# A helical minibinder against a Streptomyces carrier domain

The starting design is an 87-residue minibinder that lays its first and third helices against a mostly helical surface of a carrier domain-containing protein from Streptomyces.

Target sequence, possibly one domain of the protein: MTTGPLTGGTTEAGTTAADAAGPYPARIAELWSAALGTPVTAAGHDFFADGGDSFQAALATATVRREWGLEITVQLLIDHPVLREYAERVARLVDER

Starting design: NFWLELLENIVALAFLAAKAMGLDEEAREEYKERFYERFGDRIDEIAELAEEGGDPEELFKLLKKLHDKIRKWIKEFKKEQKKKKSQ

Co-folded model of the target and the binder:
């Protein structure tokens, strides 16, 4: 019956791959969850303070790096261990490609 | 290649740890030389297996083991540096 959100196309108009980076926190939360073996849902989740160790950080970094083809290292996660801040940095890096 | 990226991150952690120790340039060079003397052959072996498309479960175990051995080695290196400072 409804043809879906074609009328909403204007909200998608002009969106580039970089601009489509809006759901980064949700996707990164999924990737962190896989590396940690536990659910990550809160934007305020701190990778290390909430239980992550260095191997899991290396694993999470490799996963994020592969997801978007970024040349990041584990340093990014160490410097920005809170999900929202990490996601903002990742989004910025994707945009700069 | 995911496994090569994980390997790179494990090595990166070792050198971030060196930086955190506050090593001067000479000590950082010694650390680097001793690190690769100790772990270089194993790193090369794992990298080769990852490039050949080795079994993911085996790669995961090898990388975890490498990481754990590197962490132990770093703790020993830290103890050596503290003893040098105390002397």
């Amino acid at each position: 019956m409804t043809t879906g959100p074609l009328t909403g196309g204007t909200t998608e108009a002009g969106t580039t791959a970089a601009d489509a980076a809006g759901p980064y926190p949700a996707r990164i939360a999924e990737l962190w969850s896989a590396a940690l073996g536990t659910p990550v849902t809160a934007a305020g989740h701190d990778f290390f303070a909430d239980g992550g160790d260095s191997f899991q950080a290396a694993l999470a970094t490799a996963t994020v790096r592969r997801e978007w083809g970024l040349e990041i290292t584990v340093q990014l996660l160490i410097d920005h261990p809170v999900l929202r801040e990490y996601a903002e940095r990742v989004a910025r890096l994707v945009d700069e490609r | 290649n995911f496994w090569l990226e994980l390997l790179e991150n494990i090595v990166a952690l070792a050198f971030l740890a060196a930086k955190a120790m506050g090593l001067d340039e000479e000590a950082r060079e010694e650390y680097k030389e001793r690190f690769y003397e100790r772990f270089g052959d194993r790193i090369d072996e794992i990298a080769e297996l990852a490039e050949e498309g080795g079994d993911p479960e085996e790669l995961f175990k090898l990388l975890k083991k490498l990481h754990d051995k590197i962490r132990k080695w770093i703790k020993e290196f830290k103890k050596e540096q503290k003893k040098k400072k105390s002397q």

Helix 1 makes most of the contacts, running from the target's Arg65 and Arg66, across Ala58 and Leu59, to Val74 and Gln75. Helix 3 brings the binder's Phe60, Lys64 and His67 against the target's Phe55.

All structures and binding changes here come from computer prediction, not from laboratory measurement. Each candidate carries substitutions in the binder and is compared with the current lead, the best design up to that point.

## The Gln75 edge and the central surface

The first candidate changes leucine 16, which rests against the target's Gln75, to asparagine. This is predicted to weaken affinity greatly. No reliable bound arrangement emerges, perhaps because a small polar amide cannot replace leucine's nonpolar packing.

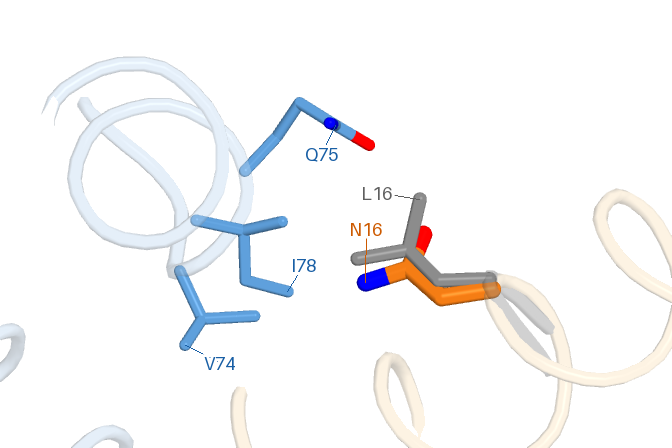
Leucine 16 (gray) to asparagine (orange), overlaid on the earlier pose, with the target's Val74, Gln75 and Ile78 in blue. The close-ups each come from a single predicted structure, whose polar contacts are dashed; the text follows the consensus of the predictions, so the two can differ.

Next, leucine 6 and lysine 64 both become isoleucine. The leucine lies on the target's Ala58 and Leu59, the lysine along its Phe55. Modelled binding is much looser than the current lead's, and the binder's placement is uncertain. Isoleucine branches close to the backbone and may fit either site poorly.

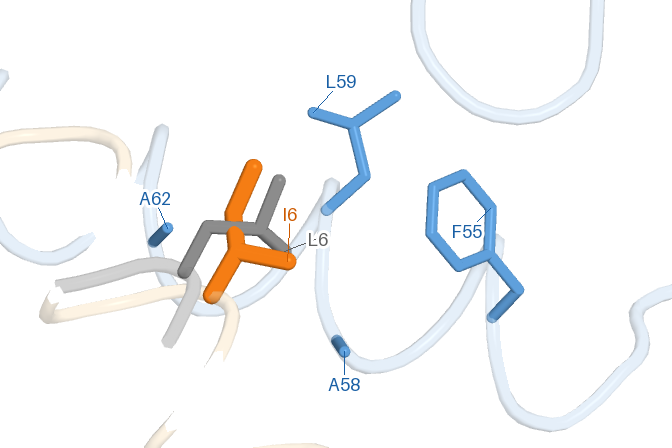
Leucine 6 to isoleucine, with the target's Phe55, Ala58, Leu59 and Ala62.

Back beside the target's Gln75, a candidate changes leucine 16 to isoleucine. Predicted binding is greatly improved, and this becomes the current lead. Ile16 keeps the Gln75 contact and adds the target's Ile78, suggesting that the same nonpolar bulk, differently branched, fits this edge better.

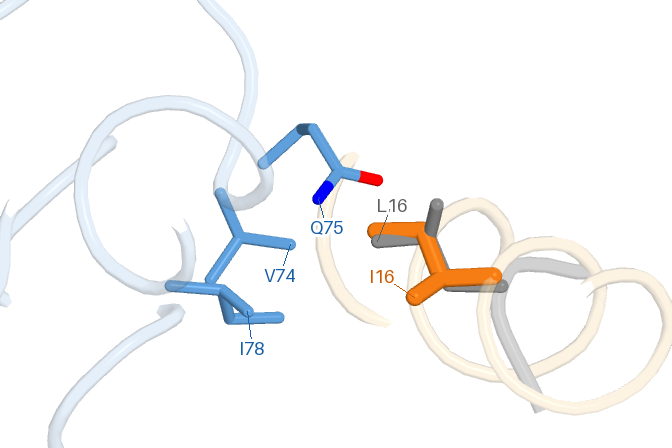
Leucine 16 to isoleucine, with the target's Val74, Gln75 and Ile78.

## Around Ser54, Phe55 and Val74

Leucine 13 to histidine comes with histidine 67 to leucine. Leu13 touches the target's Ser54 and Val74, while His67 lies against Phe55 and hydrogen-bonds to its backbone and to Ser54. The variant is expected to bind far worse, and its position is unresolved. The exchange may misplace polarity, putting it in a packed site and removing it where hydrogen bonds form.

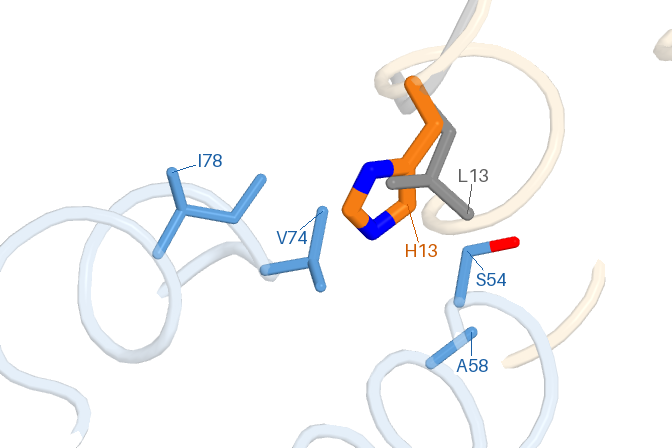
Leucine 13 to histidine, overlaid on the earlier pose, with the target's Ser54, Ala58, Val74 and Ile78.

Another candidate changes isoleucine 10, on the target's Phe55, to histidine, and alanine 12, which grazes its Val74, to glutamate. Together they sharply weaken predicted affinity, leaving no dependable model of the complex. Both put polar groups beside nonpolar side chains, so either could be responsible.

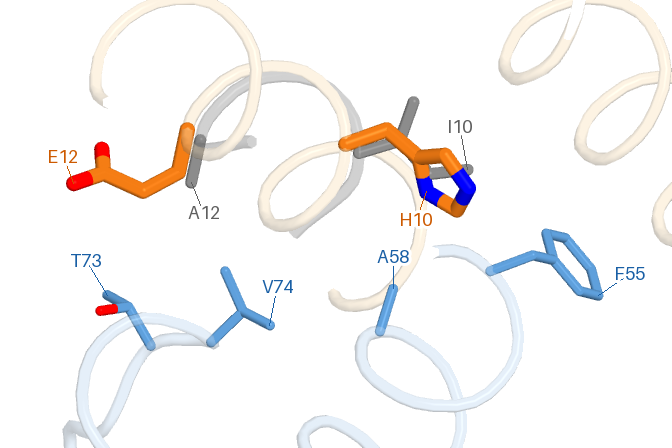
Isoleucine 10 to histidine and alanine 12 to glutamate, with the target's Phe55, Ala58, Thr73 and Val74.

Alanine 12 to leucine, at that same glancing contact, is paired with serine 86 to alanine, which has no lasting partner on the target. Computed binding is tighter, and both substitutions pass into the current lead. Leu12 now meets the target's Thr73 and Val74, while Ala86 stays unengaged. The added packing is the likelier cause, though it is not tested alone.

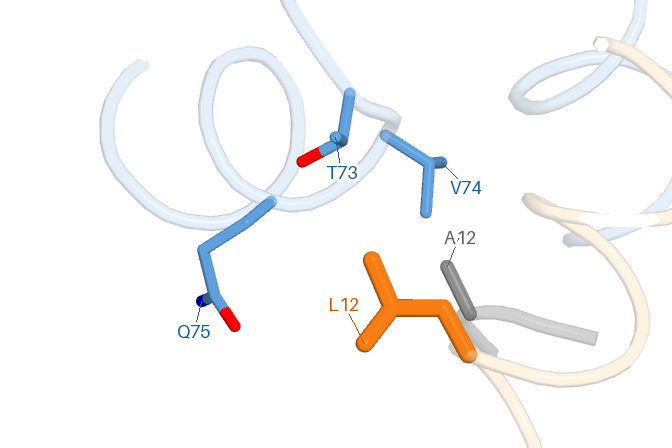
Alanine 12 to leucine, with the target's Thr73, Val74 and Gln75.

## Across the face from Leu59 to Ile78

Phenylalanine 2, on the target's Leu59 and Ala62, goes to asparagine, while leucine 6, on Ala58 and Leu59, goes to phenylalanine. Predicted binding is severely impaired, with no well-defined placement. Lost nonpolar surface at position 2 and crowding at position 6 are both plausible causes.

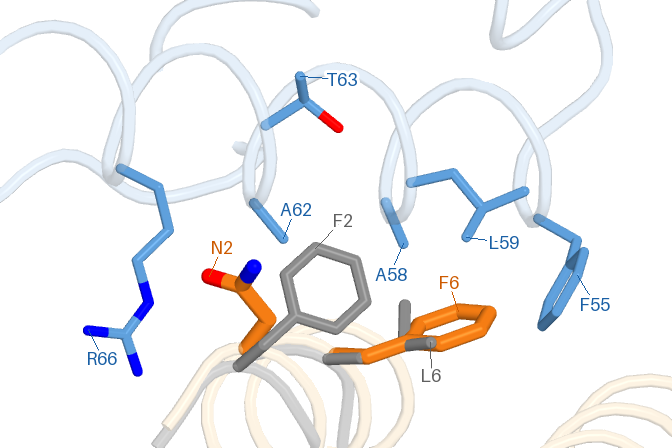
Phenylalanine 2 to asparagine and leucine 6 to phenylalanine, overlaid on the earlier pose, with the target's Ala58, Leu59 and Ala62.

Leucine 12 to methionine and isoleucine 16 to tryptophan alter the residues covering the target's Thr73, Val74, Gln75 and Ile78. This variant is modelled to bind far worse, and its contacts cannot be assigned reliably. Tryptophan may be too bulky here, although methionine's flexibility could also carry a cost.

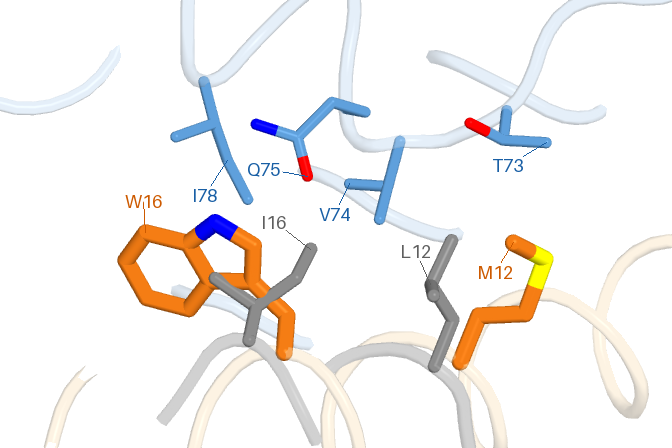
Isoleucine 16 to tryptophan and leucine 12 to methionine, with the target's Thr73, Val74, Gln75 and Ile78.

The next candidate changes phenylalanine 2 to tyrosine, over the target's Leu59 and Ala62, and leucine 13 to phenylalanine, by its Ser54 and Val74. The pair greatly lowers computed affinity and yields no settled arrangement. The hydroxyl at position 2 or the ring at position 13 may lack room.

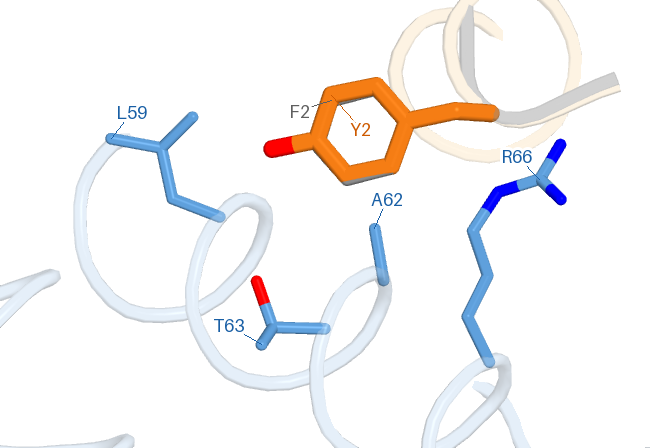
Phenylalanine 2 to tyrosine, with the target's Leu59, Ala62, Thr63 and Arg66.

Isoleucine 16, on the target's Gln75 and Ile78, returns to leucine, while histidine 67, hydrogen-bonded to Ser54 and the Phe55 backbone, goes to tyrosine. The prediction is looser binding than the current lead's. Leu16 keeps only Gln75, and Tyr67 touches both of the histidine's partners without the hydrogen bonds. Either loss could explain the decline.

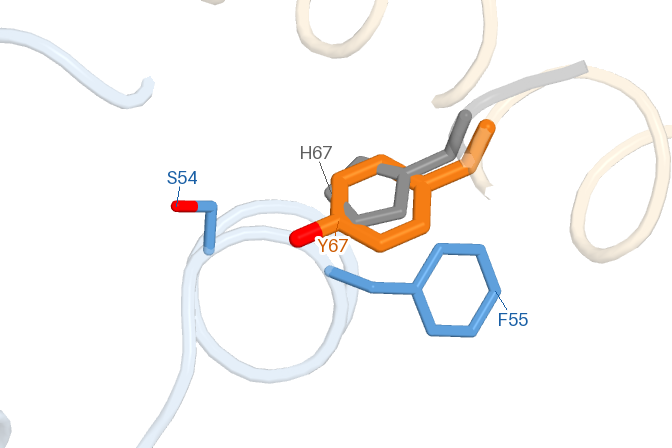
Histidine 67 to tyrosine, with the target's Ser54 and Phe55.

## The arginine rim

Asparagine 1 and glutamate 5 both change to tryptophan. In the current lead, the Asn1 backbone hydrogen-bonds to the target's Arg66, and Glu5 forms salt bridges with Arg65 and Arg66. Modelled binding is strongly impaired. Trp1 finds no steady partner, and Trp5 lies against both arginines, apparently a poor exchange for the polar interactions.

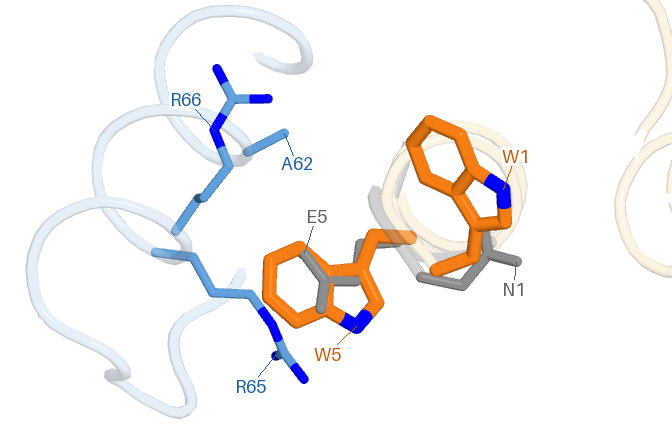
Glutamate 5 and asparagine 1 to tryptophan, with the target's Ala62, Arg65 and Arg66.

Glutamate 5 to glutamine, at those salt bridges, is combined with lysine 64 to isoleucine, on the target's Phe55. The variant is predicted to bind much worse and cannot be placed with confidence. The lost negative charge may matter, but Ile64 also appears in an earlier unfavorable pair.

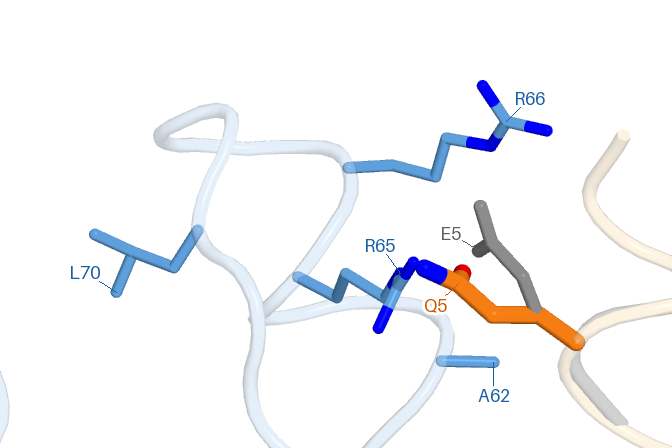
Glutamate 5 to glutamine, overlaid on the earlier pose, with the target's Ala62, Arg65 and Arg66.

Glutamate 5 to glutamine recurs with isoleucine 16 to alanine, at the contact with the target's Gln75 and Ile78. This greatly weakens expected affinity. Gln5 touches Arg65 without a salt bridge, Ala16 has no steady contact, and the binder's Leu12 loses the target's Val74. Both ends of the interface seem to suffer.

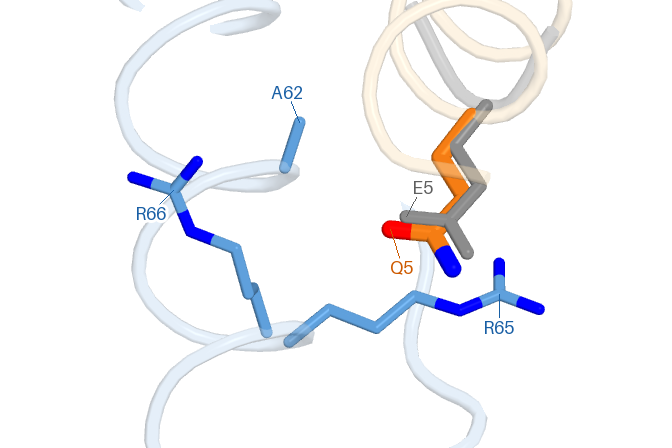
Glutamate 5 to glutamine, with the target's Ala62, Arg65 and Arg66.

Phenylalanine 2 to leucine, made alone, replaces the ring on the target's Leu59 and Ala62. Computed binding is far looser than the current lead's. Leu2 touches Ala62 and Arg66 but not Leu59, suggesting that the ring's breadth is needed to span this patch.

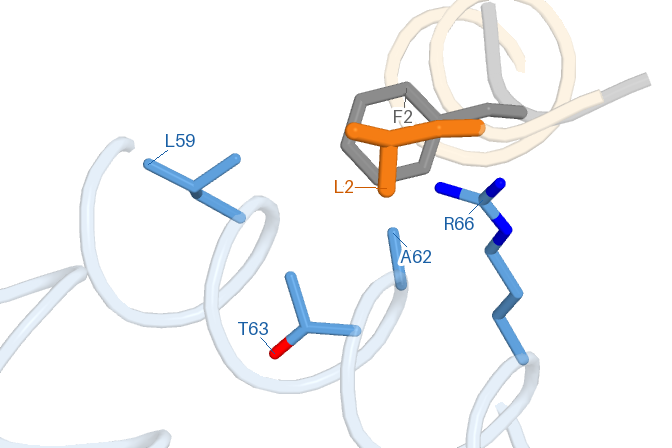
Phenylalanine 2 to leucine, with the target's Leu59, Ala62, Thr63 and Arg66.

Glutamate 5, paired with both target arginines, goes to aspartate, while arginine 71, which only brushes the target's Ser54, goes to methionine. Predicted binding is improved, and both substitutions enter the current lead. Asp5 keeps just the Arg65 salt bridge, and Met71 remains marginal. The binder's Asn9 gains the target's Thr73, while Leu12 slips off Val74. These contacts do not clearly explain the gain, and neither substitution can be credited alone.

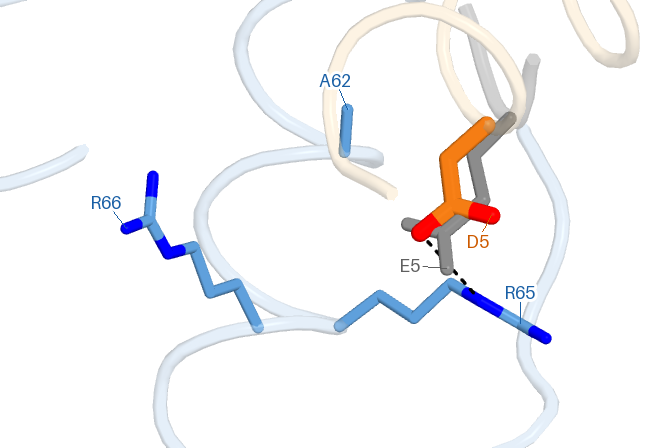
Glutamate 5 to aspartate, with the target's Ala62, Arg65 and Arg66.

## The neighbors of Ser54

Leucine 13, against the target's Ser54 and Val74, changes to serine. The variant is expected to bind far worse. Ser13 only skims Val74, and although the binder's Leu12 regains that residue, the small polar side chain probably leaves a gap.

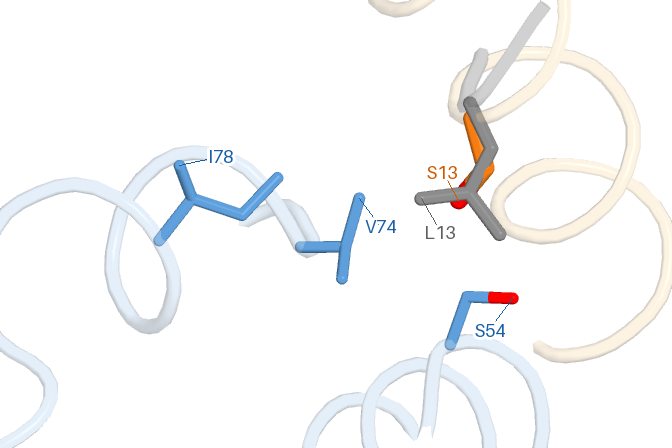
Leucine 13 to serine, with the target's Ser54, Val74 and Ile78.

Aspartate 5, paired with the target's Arg65, returns to glutamate, and histidine 67, bonded to its Ser54 and Phe55 backbone, goes to phenylalanine. The pair weakens predicted affinity. Glu5 keeps the salt bridge, while Phe67 touches Ser54 and Phe55 without hydrogen bonds. As with tyrosine, losing those bonds is a plausible cause, though the change at position 5 may contribute.

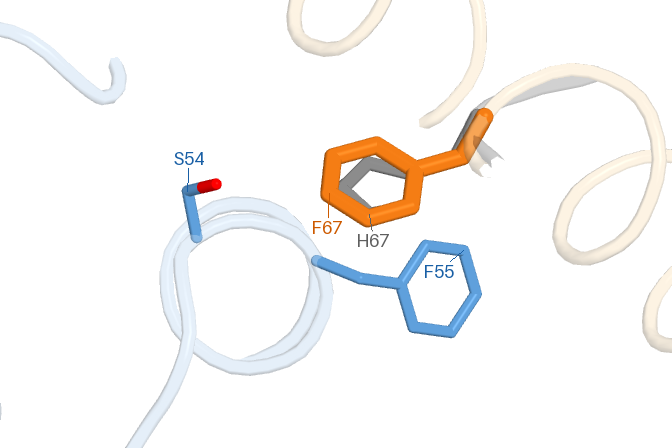
Histidine 67 to phenylalanine, with the target's Ser54 and Phe55.

## The interface as a whole

The best design carries leucine 16 to isoleucine, alanine 12 to leucine, serine 86 to alanine, glutamate 5 to aspartate and arginine 71 to methionine. Its interface is modelled with confidence, and it is predicted to bind far better than the starting design.

Final sequence: NFWLDLLENIVLLAFIAAKAMGLDEEAREEYKERFYERFGDRIDEIAELAEEGGDPEELFKLLKKLHDKIMKWIKEFKKEQKKKKAQ

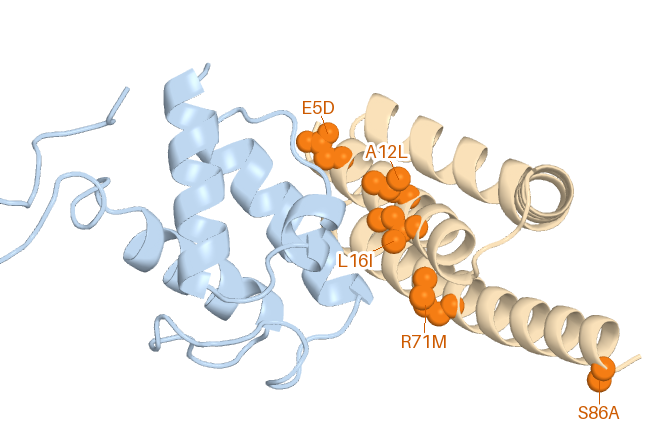
The final complex, with the target pale blue, the binder pale orange and the substituted side chains as orange spheres.

The predictions favor a closely fitted nonpolar stripe on the binder's first helix. Phenylalanine at position 2 spans the target's Leu59 and Ala62, and leucine at 13 covers Ser54 and Val74. Isoleucine at 16 reaches Gln75 and Ile78. Single substitutions support these three choices, while paired ones point less firmly to leucine at 6 and 12 and isoleucine at 10.

Around the stripe, the predictions favor an acidic residue at binder position 5, facing the target's Arg65, and a hydrogen-bonding histidine at 67. Every lead also keeps Phe60 and Lys64, which flank the target's Phe55, and Asn9, which in the final design hydrogen-bonds to the target's backbone, although positions 9 and 60 are never varied.

The predictions argue against small or polar replacements within the stripe. With the caution due to paired substitutions, they also disfavor aromatic bulk at 6, 13 or 16, isoleucine at 64, and loss of the charge at 5 or the hydrogen bonds at 67.